The target is the HTH lysR-type domain-containing protein from Chloroflexota, a helix-turn-helix domain of the kind that typically binds DNA. The site poses a mixed chemical problem: acidic side chains crowd around a greasy patch, with a few arginines set among them. A binder has to bury apolar surface here while also giving the charges suitable partners.

Target sequence: MELRQLISFYHVARLRSVSKAARTLELGQPTVTTHLRKLEDEFDIVLFDRIKRPIQLTSEGSTLLELVTPVIQAVDTLKNPKRTTASAEDHS

Starting antibody Fv, heavy then light chain: VH: EVKLVESGGGLVAPGGSLKLSCAASGFTVSINHISWVRQTPEKRLEWVAYINGILNLIYYPDTVKGRFTISRDNAKNTLYLQMSSLKSEDTAIYYCIRVSAPTDYWGQGTTLTVSS VL: DVLMTQTPLSLPVSLGDQASISCRSSQTLLDFNGDYRLEWYLQKPGQSPKLLIYRASNRASGVPDRFSGSGSGTDFTLKISRVEAEDLGVYYCFQTLYWPRTFGGGTKLEIK

Residue numbers run sequentially along each chain. The binding effects described here, like the structures, come from computed models; none has been measured.

On the target, Glu40, Asp41, Glu42, Asp44 and Glu60 supply negative charge, Arg37 and Arg50 supply positive charge, and Phe43, Ile45, Val46 and Phe48 are among the apolar residues. In the starting model, the heavy chain covers Phe43 and Asp44, mainly through CDR-H2. The light chain reaches Arg37, Glu40 and the pocket formed by Val18, Phe48 and Ile55, mainly through CDR-L1. This antibody is the first parent.

### Mutant 1: heavy Asn52Gly + light Arg55Pro

Heavy Asn52Gly + light Arg55Pro is predicted to weaken binding to the target, so the parent stays. Heavy Asn52, in CDR-H2, hydrogen-bonds to the backbone of target Phe43; glycine has no side chain to do so. Light Arg55, in CDR-L2, forms a salt bridge with target Asp41 and lies against target Arg37, despite the like charge. Proline keeps neither contact. Heavy Tyr50 also loses its hydrogen bond to the Asp44 backbone. The likely reason is the loss of polar and charged partners, though the two mutations can't be separated.

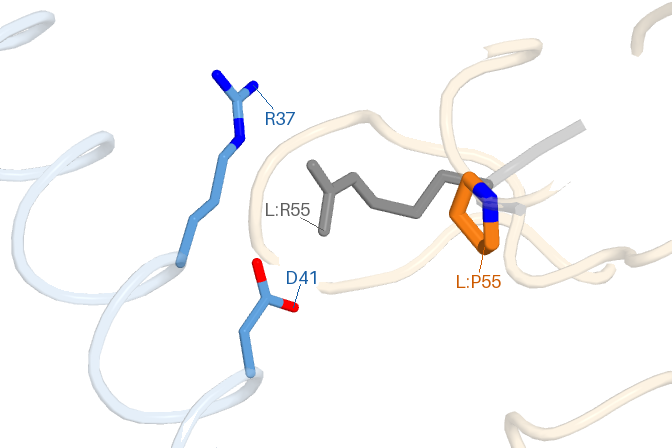
Close-up of light Arg55Pro with target Arg37 and Asp41; the old side chain is gray, the new one orange and the target's residues blue. The close-ups each come from a single predicted structure, whose polar contacts are dashed; only those that persist from model to model count as bonds in the text.

### Mutant 2: heavy Tyr50Phe + light Phe32His

Heavy Tyr50Phe + light Phe32His is predicted to be neutral for binding, and the parent is kept. In CDR-H2, heavy Tyr50 hydrogen-bonds to both the side chain and the backbone of target Asp44 and rests against it. Phenylalanine gives up the hydrogen bonds but still touches Asp44 and adds target Ile45. In CDR-L1, light Phe32 fills the apolar pocket of target Val18, Phe48 and Ile55. Histidine keeps Phe48, shifts toward target Leu36, Glu40 and Arg50, and hydrogen-bonds to Glu40. New contacts may offset the lost ones, since both replacements are still aromatic rings.

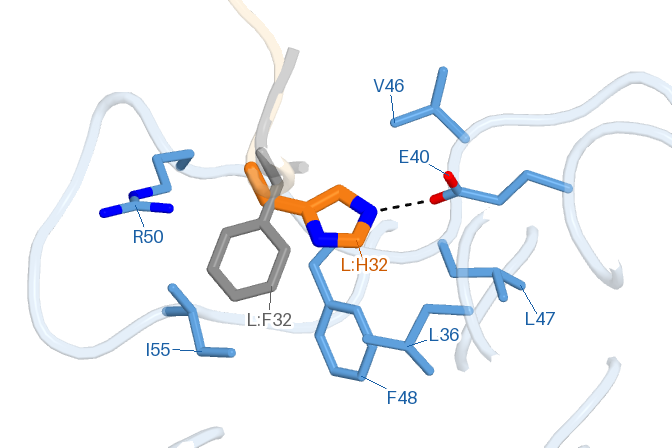
Close-up of light Phe32His with target Leu36, Glu40, Val46, Leu47, Phe48, Arg50 and Ile55.

### Mutant 3: heavy Tyr50Gly + heavy Val99Thr

Heavy Tyr50Gly + heavy Val99Thr is predicted to render the binder far less potent at binding the target; the parent is unchanged. Glycine at 50 leaves no steady contact where the tyrosine met target Asp44. In CDR-H3, Val99 only grazes Asp44, whereas threonine hydrogen-bonds to it. Nearby, heavy His33 loses its hydrogen bond to the Glu42 backbone and its contact with target Phe43, which heavy Leu55 also leaves. The gap left by the large ring probably costs more than one new hydrogen bond returns.

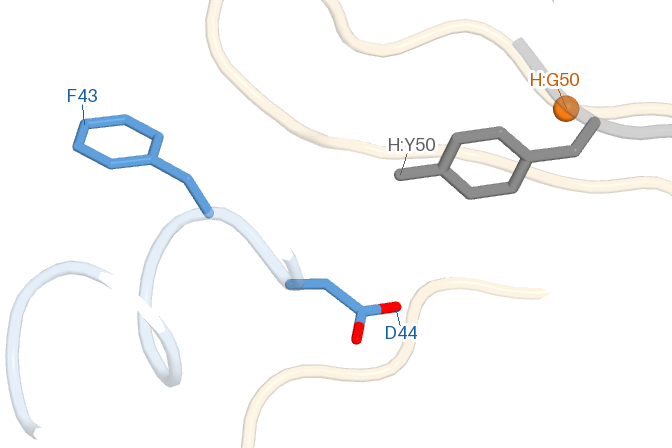
Close-up of heavy Tyr50Gly with target Phe43 and Asp44.

### Mutant 4: heavy Leu57Val + light Arg55Ala

Heavy Leu57Val + light Arg55Ala is predicted to weaken binding to the target by a large margin, and the parent remains. Heavy Leu57, in CDR-H2, lies against target Glu60; the shorter valine makes no steady contact. Alanine at light 55, like proline before it, has no charge to pair with target Asp41 and also loses Arg37. Lost reach on one chain and lost charge on the other both plausibly contribute, in unknown shares.

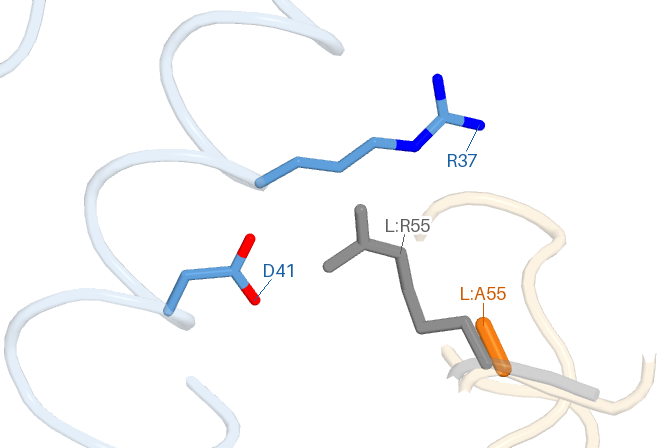
Close-up of light Arg55Ala with target Arg37 and Asp41.

### Mutant 5: heavy Tyr50His + heavy Val99Tyr

Heavy Tyr50His + heavy Val99Tyr is predicted to be strongly destabilizing for binding, so the parent carries on. Histidine at 50 keeps a hydrogen bond to the side chain of target Asp44, but loses the one to its backbone and the close contact against it. Tyrosine at 99 does no more than the valine did, grazing Asp44. Light Arg101, in CDR-L3, also loses its hydrogen bond to the Asp44 backbone. One hydrogen bond from a smaller ring seems a poor substitute for the full tyrosine contact.

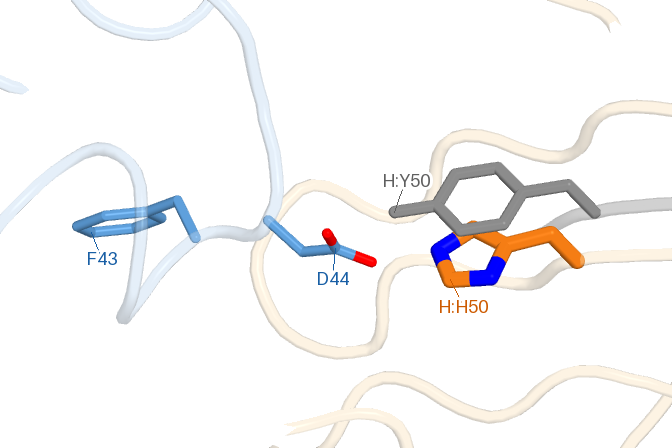
Close-up of heavy Tyr50His with target Phe43 and Asp44.

### Mutant 6: light Phe32Leu + light Arg37Glu

Light Phe32Leu + light Arg37Glu is predicted to render the binder far less potent at binding the target; the parent stands. In the parent, Phe32 occupies the Val18, Phe48 and Ile55 pocket, and light Arg37 forms a salt bridge with target Glu40. The mutant's modelled placement is too uncertain for its new contacts to be read. Reversing the charge at 37 would set glutamate near Glu40, where repulsion is a likely part of the problem.

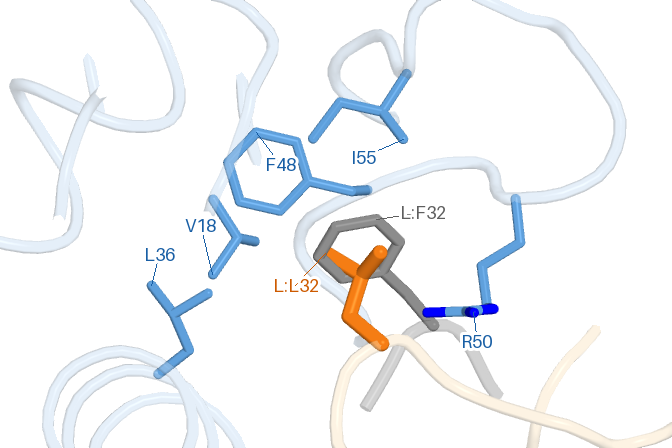
Close-up of light Phe32Leu with target Val18, Leu36, Phe48, Arg50 and Ile55.

### Mutant 7: heavy Tyr50Ser + light Arg101Tyr

Heavy Tyr50Ser + light Arg101Tyr is predicted to weaken binding to the target severely, leaving the parent as it was. Both parent residues serve target Asp44: Tyr50 through hydrogen bonds and contact, and light Arg101 through a salt bridge and a hydrogen bond to the backbone. Here too the model gives no dependable placement, so the new contacts explain nothing. Losing the positive charge beside Asp44 is a plausible cost, but so is losing the ring at 50.

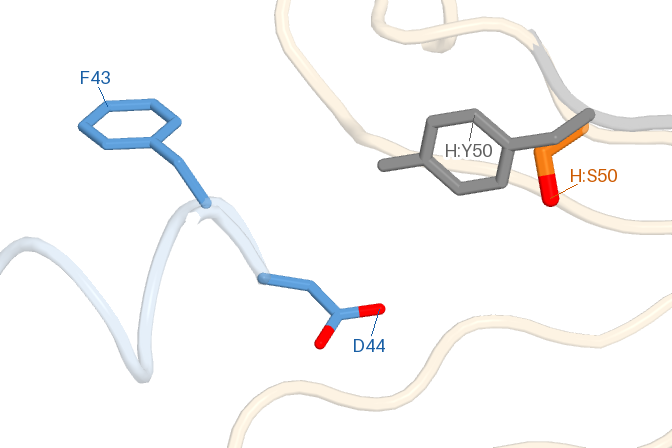
Close-up of heavy Tyr50Ser with target Phe43 and Asp44.

### Mutant 8: light Phe32Arg + light Arg37Asn

Light Phe32Arg + light Arg37Asn is predicted to be strongly destabilizing for binding, and the parent is retained. The first mutation puts a long, charged side chain where Phe32 meets an apolar pocket; the second removes the charge that pairs with target Glu40. The modelled complex is again unreliable, so the contacts can't settle the cause. A charge facing greasy surface is one reasonable suspect.

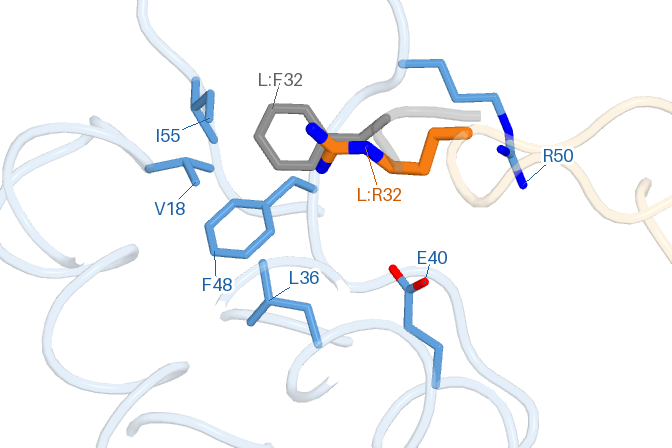
Close-up of light Phe32Arg with target Val18, Leu36, Glu40, Phe48, Arg50 and Ile55.

### Mutant 9: heavy Tyr50Asn + light Leu97Ile

Heavy Tyr50Asn + light Leu97Ile is predicted to render the binder far less potent at binding the target, so the parent does not change. Asparagine at 50 makes no steady contact, although it is polar. Light Leu97, in CDR-L3, touches target Val46, and isoleucine loses that contact. Heavy Leu55 also leaves target Phe43, and light Trp99 drops its hydrogen bond to target Glu60. Asparagine is probably too small to replace the tyrosine's contact with Asp44.

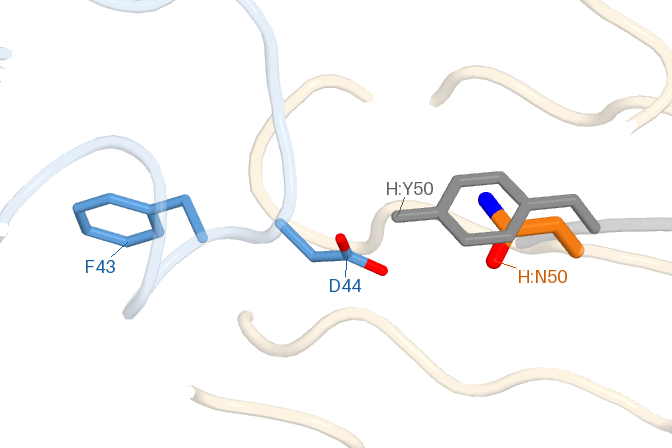
Close-up of heavy Tyr50Asn with target Phe43 and Asp44.

### Mutant 10: light Leu30Glu + light Asn33His

Light Leu30Glu + light Asn33His is predicted to strengthen binding to the target, and this mutant becomes the new parent. Both positions are in CDR-L1. Leu30 lies against target Arg50; glutamate stays there, and its backbone hydrogen-bonds to Arg50. Asn33 touches target Thr33 and hydrogen-bonds to Glu40. Histidine keeps the Glu40 hydrogen bond, moves its contact to target Leu36 and Arg37, and adds a backbone hydrogen bond to Arg37. Heavy Tyr50 loses its hydrogen bond to the Asp44 backbone, and light Asp35 loses some contact with Arg37. Placing negative charge beside Arg50 is a likely benefit, though the pair is untested singly.

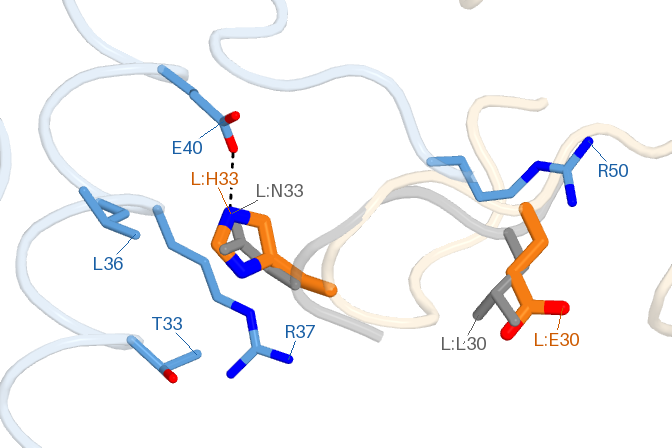
Close-up of light Asn33His and light Leu30Glu with target Thr33, Leu36, Arg37, Glu40 and Arg50.

### Mutant 11: heavy Pro102Lys + light Trp99Arg

Heavy Pro102Lys + light Trp99Arg is predicted to be stabilizing for binding, and it takes over as the parent. In CDR-L3, Trp99 hydrogen-bonds to target Glu60; arginine forms a salt bridge with it instead. In CDR-H3, neither Pro102 nor its lysine replacement holds a steady target contact, but neighboring heavy Ala101 now touches target Asp41. Opposite charges at Glu60 offer a sensible explanation, without ruling out a share for the lysine.

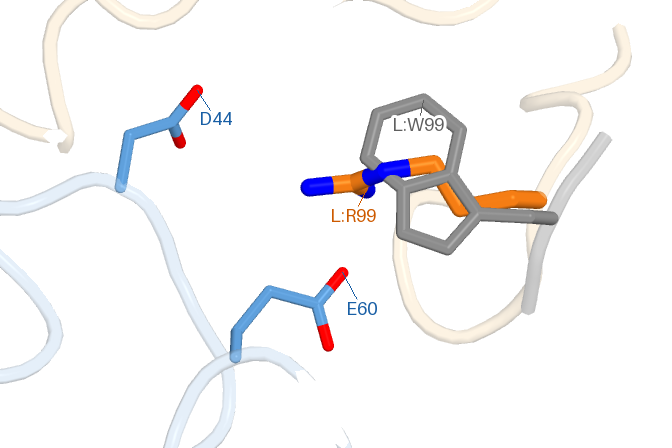
Close-up of light Trp99Arg with target Asp44 and Glu60.

### Mutant 12: heavy Ile54Leu + light Tyr98Glu

Heavy Ile54Leu + light Tyr98Glu is predicted to render the binder neither more nor less potent at binding the target, so the parent stays. In CDR-H2, Ile54 lies against target Phe43; leucine keeps this and adds Glu42. In CDR-L3, Tyr98 has no steady contact, and glutamate only brushes target Arg50. Light His33 loses its backbone hydrogen bond to Arg37. The small gain and small loss may cancel.

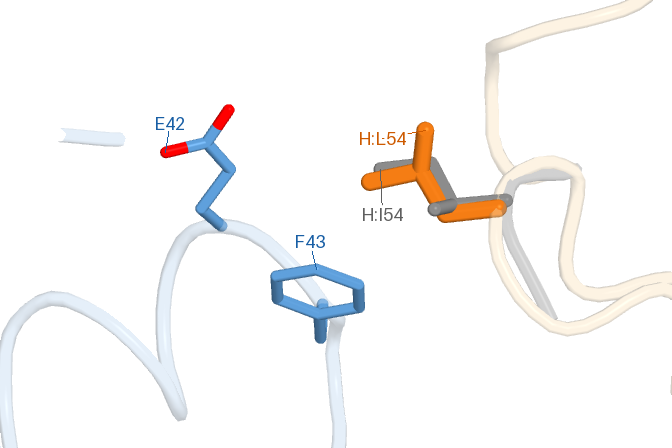
Close-up of heavy Ile54Leu with target Glu42 and Phe43.

### Mutant 13: heavy Ile31Thr + heavy Ile54Leu + heavy Ser100Leu + heavy Asp104Thr

Heavy Ile31Thr + heavy Ile54Leu + heavy Ser100Leu + heavy Asp104Thr is predicted to strengthen binding to the target, and all four mutations pass into the new parent. Leu54 again touches both Glu42 and Phe43. Position 31, in CDR-H1, and positions 100 and 104, in CDR-H3, have no steady target contact before or after. The direct contacts therefore explain only part of the change at most, and the gain can't be assigned to any one mutation.

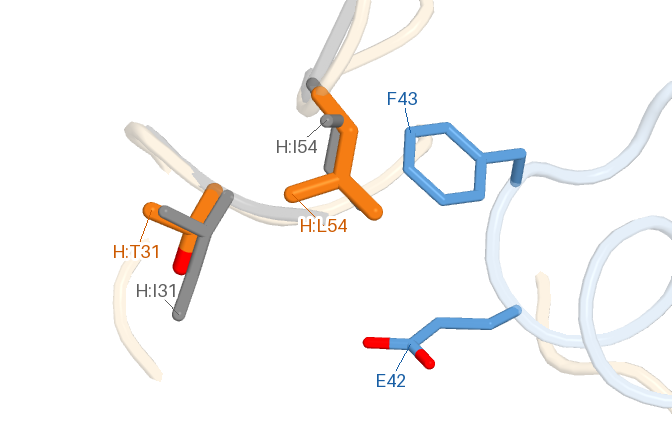
Close-up of heavy Ile54Leu and heavy Ile31Thr with target Glu42 and Phe43.

### Mutant 14: light Glu30Leu + light Leu97Glu

Light Glu30Leu + light Leu97Glu is predicted to be destabilizing for binding, so the parent is kept. In this parent, Glu30 also forms a salt bridge with target Arg50. Leucine still touches Arg50 but can't pair with its charge. At 97, leucine and glutamate alike make only slight contact with target Val46. Light His33 gains contact with Glu40, evidently without making up the difference. The lost salt bridge is the likeliest cause, although glutamate beside an apolar valine may add to it.

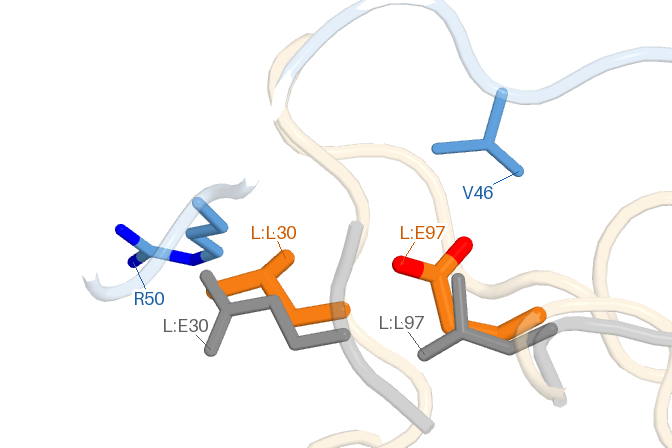
Close-up of light Glu30Leu and light Leu97Glu with target Val46 and Arg50.

### Mutant 15: heavy His33Asn + heavy Lys102Ser

Heavy His33Asn + heavy Lys102Ser is predicted to render the binder less potent at binding the target, and the parent holds. In CDR-H1, His33 hydrogen-bonds to the Glu42 backbone and lies against Phe43 and Asp44. Asparagine keeps the hydrogen bond and Asp44 but loses Phe43. Heavy Leu54 leaves Glu42, and heavy Leu55 leaves target Leu64. Position 102 has no steady contact either way. The smaller side chain probably covers Phe43 less well.

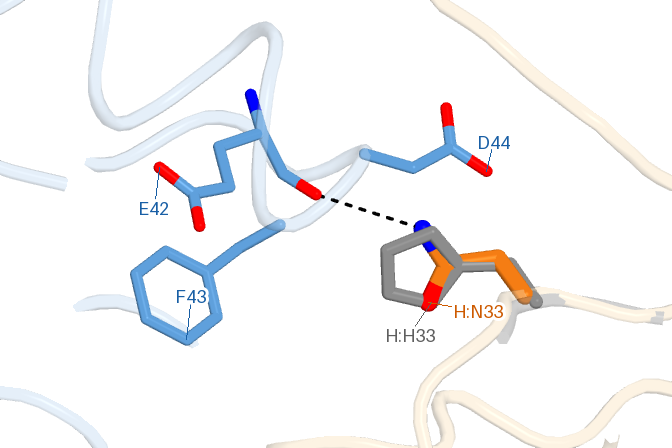
Close-up of heavy His33Asn with target Glu42, Phe43 and Asp44.

### The best design and what this target wants

The best design is mutant 13, which carries the mutations of mutants 10, 11 and 13 and is predicted to bind far better than the starting antibody.

Final antibody Fv, heavy then light chain: VH: EVKLVESGGGLVAPGGSLKLSCAASGFTVSTNHISWVRQTPEKRLEWVAYINGLLNLIYYPDTVKGRFTISRDNAKNTLYLQMSSLKSEDTAIYYCIRVLAKTTYWGQGTTLTVSS VL: DVLMTQTPLSLPVSLGDQASISCRSSQTLEDFHGDYRLEWYLQKPGQSPKLLIYRASNRASGVPDRFSGSGSGTDFTLKISRVEAEDLGVYYCFQTLYRPRTFGGGTKLEIK

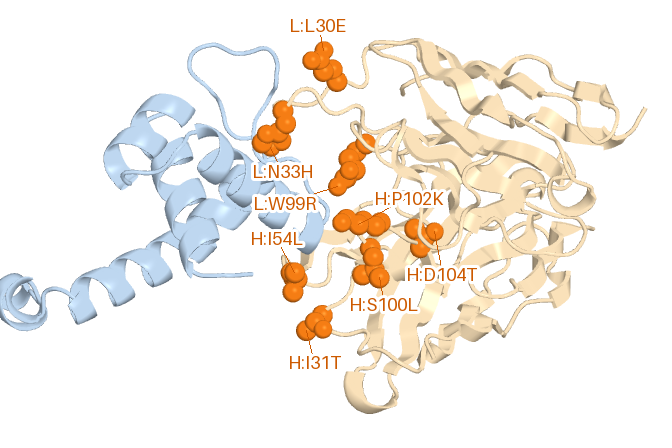
The whole final complex, with the target pale blue, the binder pale orange, and the side chains that differ from the start shown as orange spheres.

The predictions favor a large aromatic ring at heavy 50, beside target Asp44. Tyrosine serves well and phenylalanine is tolerated, while glycine, serine, asparagine and histidine all accompany large losses. Histidine's result suggests that a hydrogen bond to Asp44 is not enough, though every one of these mutants carries a second mutation. Around target Phe43, they favor histidine at heavy 33, asparagine at 52 and leucine at 54, with leucine at 55 and 57 extending the apolar cover.

On the light chain, the predictions favor matched charges: glutamate at 30 for target Arg50, and arginine at 37, 55 and 101 for Glu40, Asp41 and Asp44. Asp35, never varied, pairs with target Arg37. Histidine at 33 suits the stretch from Leu36 to Glu40. An aromatic ring at 32 fits the apolar pocket, with phenylalanine or histidine acceptable; leucine and arginine fare badly there, but only alongside the loss of Arg37. Arginine at 99 comes with a gain, yet its salt bridge to Glu60 is absent from the final model, so its role remains unsettled.

What to avoid, on these predictions, is shrinking the side chains that cover Phe43 and Asp44, or removing or reversing a charge that already has a partner. The heavy-chain changes at 31, 100, 102 and 104 touch nothing steadily, and their contribution remains open.